The target is a RelE/ParE family toxin from a Clostridia type II toxin-antitoxin system. Its binding site combines a strand near the N terminus with a neighbouring helical surface, where hydrophobic side chains sit among acidic and polar ones.

The target sequence: MDELQIVYTTEAMQDILAISDYYFDKVGESAALRAVDALQNHIDKLMRFPRMGEEHPDEYLKALNFRKLVHDNHIVIYRVDTEKVIIERIVWASSNYPELFQQGTPAL

The binder is a nanobody, starting from this sequence: EVQLVESGGRLVRTGGSLRLSCAASGFTFSSYYMGWFRQAPGKEREVVAAIRTGGGGTWHADFVKGRFTISRDNAKNTVYLQMNSLKPEDTAVYYCAAALFLLSLLRQGSDTYWGQGTQVTVSS

Predicted starting complex, target first:
Amino acid sequence: MDELQIVYTTEAMQDILAISDYYFDKVGESAALRAVDALQNHIDKLMRFPRMGEEHPDEYLKALNFRKLVHDNHIVIYRVDTEKVIIERIVWASSNYPELFQQGTPAL
Amino acid sequence: EVQLVESGGRLVRTGGSLRLSCAASGFTFSSYYMGWFRQAPGKEREVVAAIRTGGGGTWHADFVKGRFTISRDNAKNTVYLQMNSLKPEDTAVYYCAAALFLLSLLRQGSDTYWGQGTQVTVSS
């Protein structure tokens, strides 16, 4: 089996919609479509290269086998399962997103 | 002319499995997001699953997660919905949908193409 399946959580899909809405409001529909497409094209590379993202530097997230992939202004938080890459969240790189995970239970 | 033709809907028992197919024509299939929606009597049509252009990432609604799987075969211009562990609550008309843009598909925008639907009935 040469490629893993990319599966988005509902939370990750909601993150994509929020990103799309942000760009639509700021710079218009064409820019929003390009941004979402570019982000997902980068994520698609995880099908062949599931470990191309870094192990997450936060000790708690690393213990849960979360990895991160940086794309422009966003960080993709994901993990690798048997035959899947699970996209858990997509956060703004400028956010204090690691603090959101420090409480032990994802409440995001 | 854009056409989406669903097939495979039928009566099945609770716990059973069913595979829906949607044959597409009239557009460059690999360039479109595809999705499955369902509408039960008296309810709004709701998204069940979506799949990215070119066979990339998928998403499934929480109420079907682990039971349903969307897939596509770009060589056959066909999108599928594998339905396992069926429940009476899954009874609905299932629609195939296509859009160039993810937002159009998920928000059921006017630039989304729809099939005529196929009935799935799950008996207790």
């Amino acid at each position: 089996m040469d490629e893993l399946q990319i599966v988005y959580t509902t939370e990750a899909m909601q993150d994509i919609l929020a990103i799309s809405d942000y760009y639509f409001d700021k710079v218009g529909e064409s820019a929003a479509l390009r941004a979402v497409d570019a982000l997902q094209n980068h994520i698609d590379k995880l099908m062949r290269f599931p470990r191309m993202g870094e192990e997450h530097p936060d000790e708690y997230l690393k213990a849960l086998n979360f990895r991160k992939l940086v794309h422009d202004n966003h960080i993709v938080i994901y993990r690798v399962d048997t035959e899947k890459v699970i996209i858990e969240r997509i956060v703004w790189a400028s956010s204090n997103y690691p603090e959101l995970f420090q409480q032990g239970t994802p409440a995001l | 002319e854009v056409q989406l033709v669903e097939s495979g809907g039928r009566l099945v028992r609770t716990g059973g499995s069913l595979r829906l197919s949607c044959a597409a024509s009239g557009f460059t299939f690999s360039s479109y997001y595809m999705g499955w929606f369902r509408q039960a009597p008296g309810k709004e049509r709701e998204v069940v699953a979506a799949i990215r252009t070119g066979g990339g990432g998928t998403w499934h609604a929480d109420f079907v997660k682990g039971r349903f799987t969307i897939s596509r075969d770009n060589a056959k211009n066909t999108v599928y919905l594998q339905m396992n562990s069926l429940k009476p609550e899954d009874t609905a008309v299932y629609y195939c949908a296509a859009a160039l843009f993810l937002l159009s598909l998920l928000r059921q925008g006017s630039d989304t193409y729809w099939g005529q639907g196929t009935q799935v009935t799950v008996s207790s």

Every structure here is modelled, and every outcome is a prediction from scoring those models, with nothing measured. Residues are numbered sequentially along each chain, without an antibody numbering scheme. Replacements are always in the binder, and each candidate is built on the running best and compared with it.

What does G57I do in CDR2? The modelled interface deteriorates sharply. The glycine only grazes target I6, Y8 and D44, and with isoleucine the binder cannot be placed reliably. A branched side chain may be hard to fit so close to the target's strand.

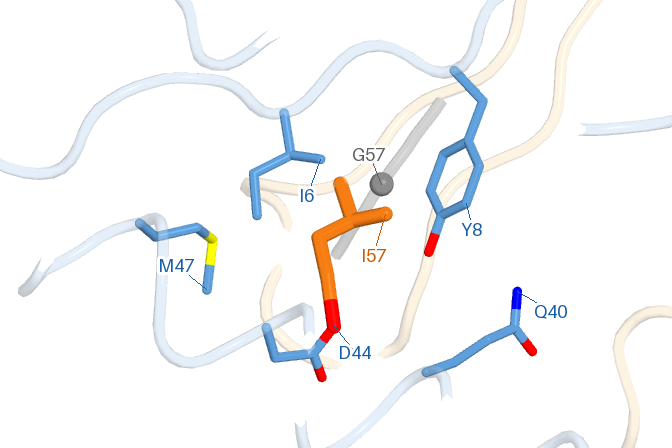
G57I, with the old side chain in gray, the new one in orange, and target I6, Y8, Q40, D44 and M47 in blue. Each close-up shows one of several predicted models, with close polar atoms joined by dashes; some don't hold up in repeat predictions, and the text doesn't count them.

How does R52H, in the same loop, compare? It ranks about level, so the start remains the running best. Arginine forms salt bridges with target D37 and D44, hydrogen-bonds to N41 and lies against Q40. Histidine instead rests on target Y8 and hydrogen-bonds to Q40 and D44, which may offset the lost charge pairing.

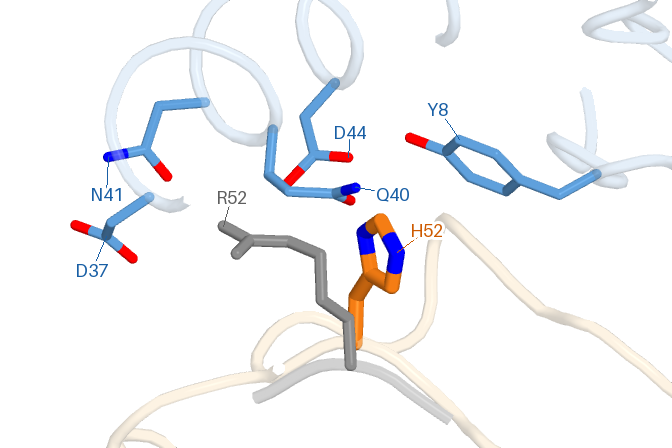
R52H beside target Y8, D37, Q40, N41 and D44.

What about Y33L+L103F, spanning CDR1 and CDR3? The pair is predicted to be harmless, with no gain, and is not kept. Position 33 loses its hydrogen bond to target Q40, while phenylalanine sits against target S20 as leucine did. Binder L102 also picks up target I16.

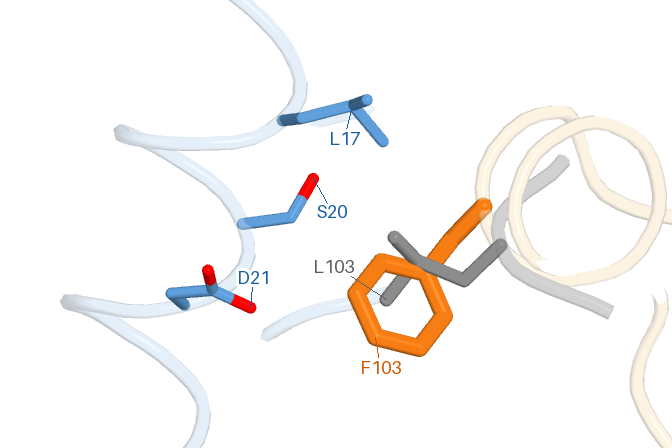
L103F near target L17, S20 and D21.

How does G57K fare? It ranks far lower. Glycine's light contact with target I6, Y8 and D44 gives way to a complex with no dependable arrangement. Lysine could in principle pair with that aspartate, but lack of room may matter more than charge.

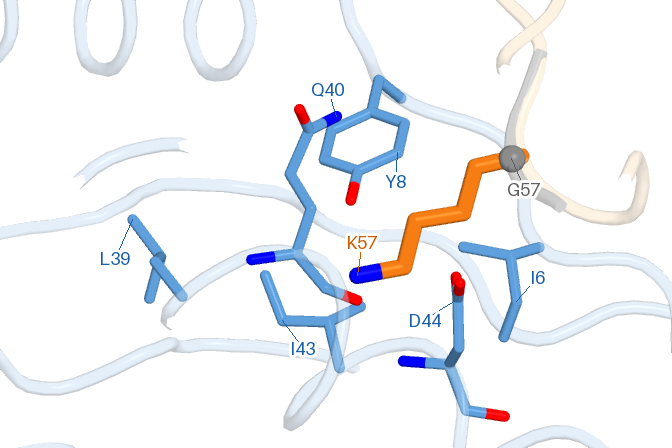
G57K laid onto the earlier design's pose, with target I6, Y8, L39, Q40, I43 and D44.

What happens with G109L in CDR3? The modelled interface improves, and this becomes the running best. Glycine has no lasting contact, whereas leucine leans on target E29, whose side chain has a nonpolar stretch below its charge. Binder F101, L102 and L103 gain packing against target D37, Q40 and F24 respectively, though binder W59 loses its hydrogen bond to target T10. The leucine may help settle the whole loop onto the helices.

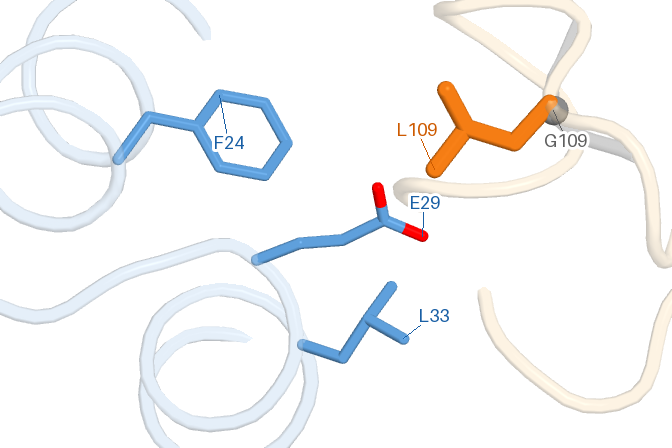
G109L with target F24, E29 and L33, the old binder laid onto the new pose.

Where does T53K+G57A, both in CDR2, land? It ranks higher, and both replacements carry forward. Alanine turns a glancing contact with target I6 into real packing, while neither threonine nor lysine at 53 holds a contact in this model. Binder G56 gains a backbone hydrogen bond with target I6, and binder R52 reaches target M47 but loses its bond to N41. A snugly fitting methyl group is a plausible explanation, but neither replacement is tested alone.

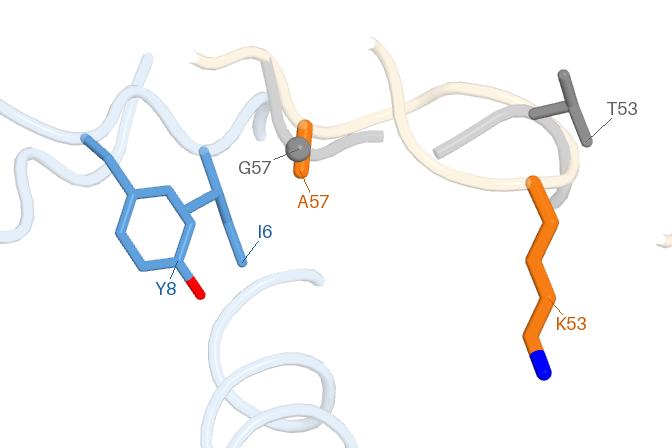
T53K+G57A with target I6 and Y8.

What follows from L103G in CDR3? It is predicted to weaken binding greatly. In the running best, this leucine nestles among target S20, A32, L33 and V36; with glycine, no trustworthy pose emerges. Removing the side chain probably uncovers a largely hydrophobic patch and may also loosen the loop.

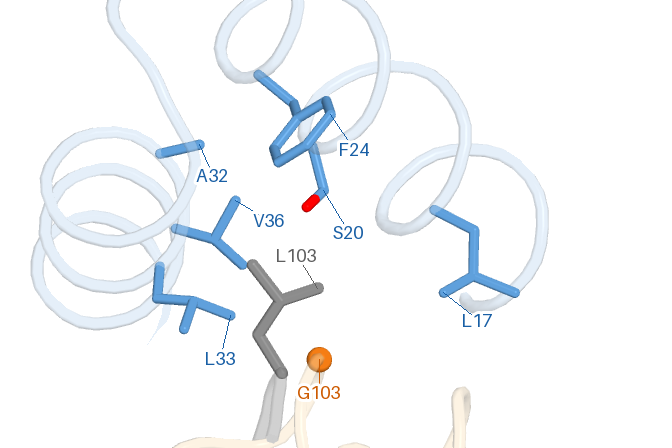
L103G among target L17, S20, F24, A32, L33 and V36.

And L100E, a few residues earlier? The ranking is essentially unchanged, and leucine stays. Neither side chain consistently meets the target, which probably explains why an added charge is tolerated.

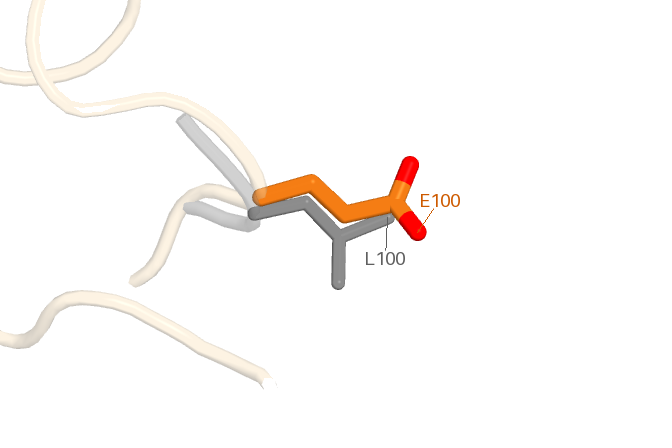
L100E, with no target residue close enough to be drawn.

What does Y33N do in CDR1? It is predicted to be helpful and joins the running best. By now the tyrosine only brushes target Q40, and asparagine makes no stable contact. Binder R52, however, gains a salt bridge with target D37, plus a hydrogen bond and packing with Q40, while letting go of M47. The backbone bond of binder G56 with target I6 and the packing of binder L103 on target A32 also go. Asparagine may give the arginine room to settle.

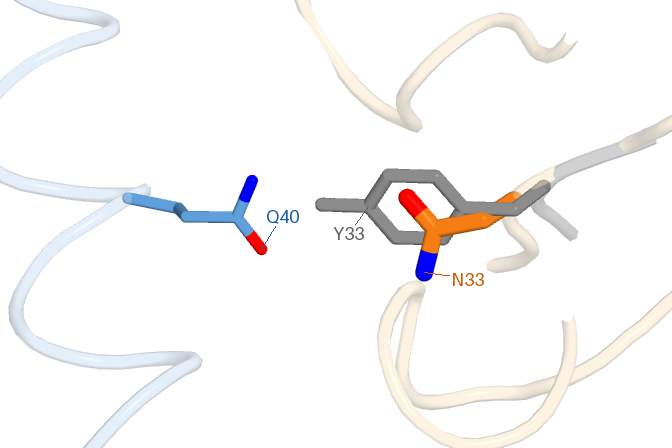
Y33N near target Q40.

How does R52Y+K53R compare? It is far inferior by the score. Tyrosine still lies against target Q40 and D44 and bonds to the backbone of Q40 and N41, but the salt bridges from position 52 are gone. Binder K53 pairs with target D37 in the running best, and arginine preserves that pairing while adding hydrogen bonds to Q40 and N41. CDR3 meanwhile sheds contacts with target F24, E29 and R34, so the cost may extend beyond CDR2.

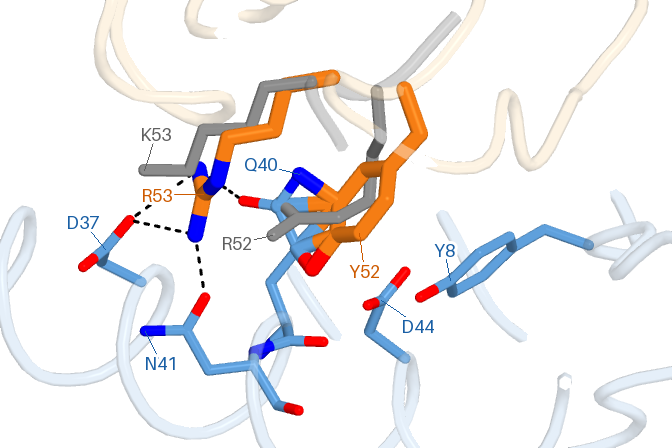
R52Y+K53R with target Y8, D37, Q40, N41 and D44.

What is the effect of L102S in CDR3? It is predicted to be harmless, though it is not adopted. Leucine only skims target M13 and Q40, and serine skims Q40, so there seems to be little packing to lose.

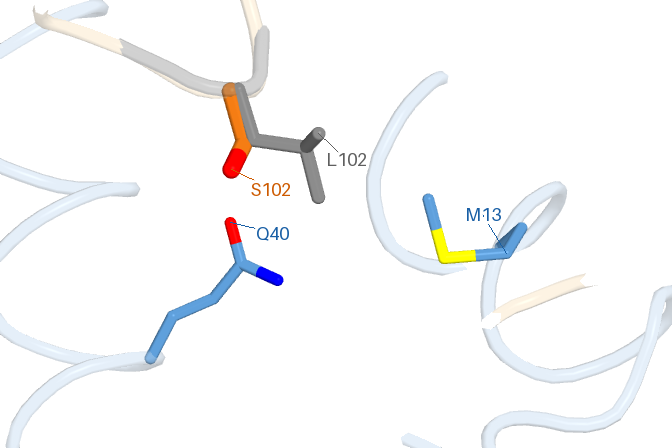
L102S beside target M13 and Q40.

Where does D111Q, further along CDR3, rank? About level with the running best, which stands. Aspartate has only a marginal contact with target L33, while glutamine hydrogen-bonds to target E29. Such a bond may be worth little if water can satisfy the same groups.

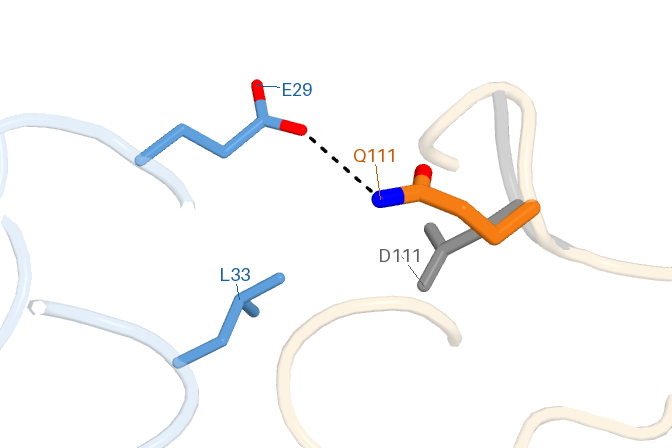
D111Q with target E29 and L33.

How does R52Y fare by itself? It is predicted to be harmful, so arginine stays. Tyrosine settles against target Y8 and M13, giving up the salt bridges to D37 and D44 and the hydrogen bonds to Q40 and N41. Binder N33 picks up a bond to target Q40, and CDR3 trades some contacts for others. Unlike histidine earlier, tyrosine here makes no polar link to this acidic patch, which may explain the drop.

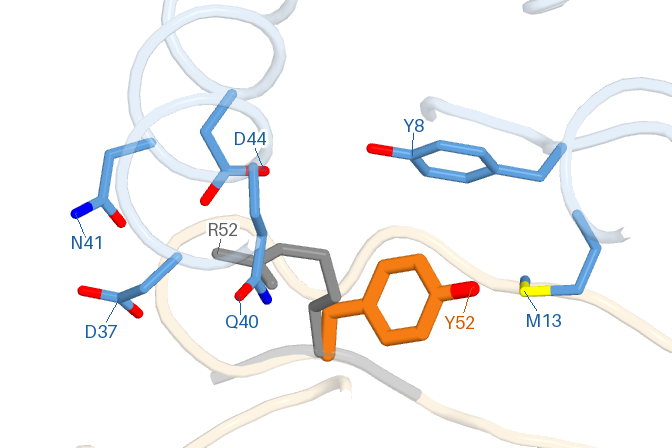
R52Y with target Y8, M13, D37, Q40, N41 and D44.

What about W59Y in CDR2? The modelled interface holds steady, and tryptophan is retained. It covers target Y8 and M13 and hydrogen-bonds to T10, whereas tyrosine lies across target Y8, T9, T10 and M13. Either aromatic ring appears to suit this surface.

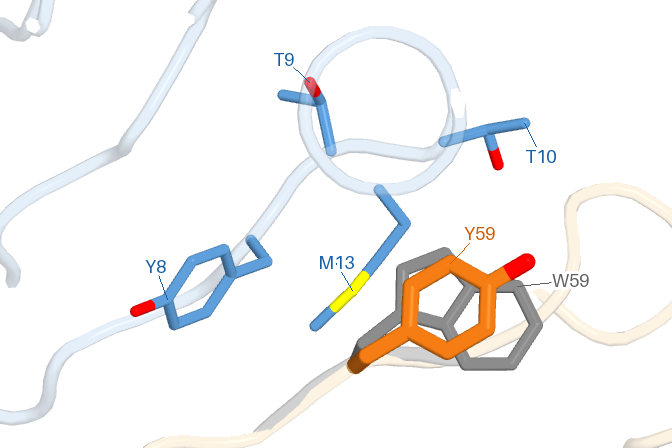
W59Y against target Y8, T9, T10 and M13.

What happens with L100R in CDR3? It ranks about the same and is not kept. Leucine and arginine each only graze target D37, so the positive charge finds no salt bridge.

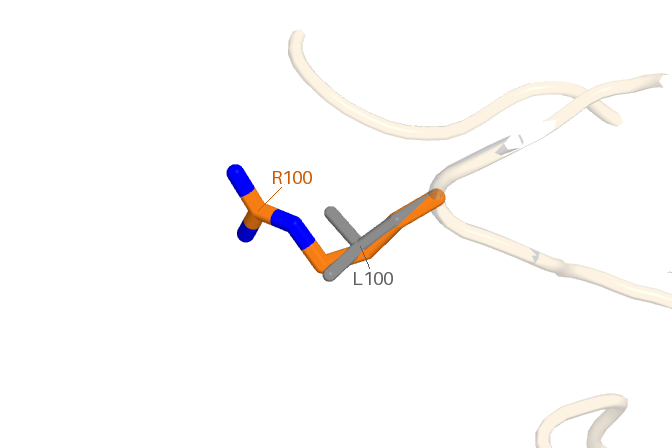
L100R, with no target residue near enough to be drawn.

Where does A57I+T58F, in CDR2, land? It ranks lower, and neither replacement is kept. Isoleucine extends alanine's packing on target I6 and Y8 to D44 and M47. Phenylalanine preserves threonine's backbone hydrogen bonds with target I6 and Y8 and adds packing on Q5 and V7. Elsewhere, binder G56 regains its backbone bond with target I6, but binder R52 stops packing on target Q40 and binder R107 loses a bond to the backbone of target L17. The contacts do not clearly explain the decline, though crowding at 57 would fit the earlier results.

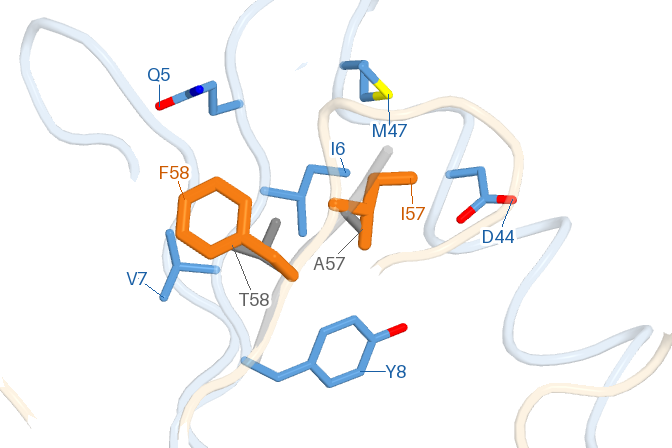
A57I+T58F with target Q5, I6, V7, Y8, D44 and M47.

The best design overall carries Y33N+T53K+G57A+G109L. It ranks far higher than the start, and its interface is predicted with confidence.

Its sequence: EVQLVESGGRLVRTGGSLRLSCAASGFTFSSYNMGWFRQAPGKEREVVAAIRKGGGATWHADFVKGRFTISRDNAKNTVYLQMNSLKPEDTAVYYCAAALFLLSLLRQLSDTYWGQGTQVTVSS

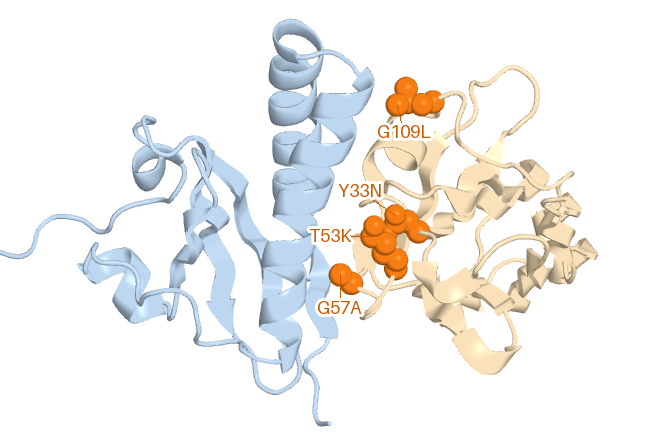
The whole final complex, with the target in pale blue, the binder in pale orange, and side chains that differ from the start as orange spheres.

What does this target want from a binder? Along its strand, the predictions favor a close-fitting CDR2, with the backbone of binder position 58 bonded to target I6 and Y8, a small residue such as alanine at 57, and an aromatic ring at 59 over target Y8 and M13. At the acidic patch of target D37 and D44, they favor arginine at binder position 52, although histidine ranks level with it in the starting design. In the best design, lysine at 53 adds another salt bridge, and asparagine at binder position 33 seems to help indirectly.

On the helices, the predictions favor a sizeable hydrophobic side chain at binder position 103, facing target S20, F24, L33 and V36, and leucine over glycine at 109. Binder F101, L106 and R107, the last paired with target D21, also contribute contacts but are never varied. Binder positions 100, 102 and 111 tolerate the replacements tried. The changes to avoid are bulky residues at 57, tyrosine at 52 and glycine at 103.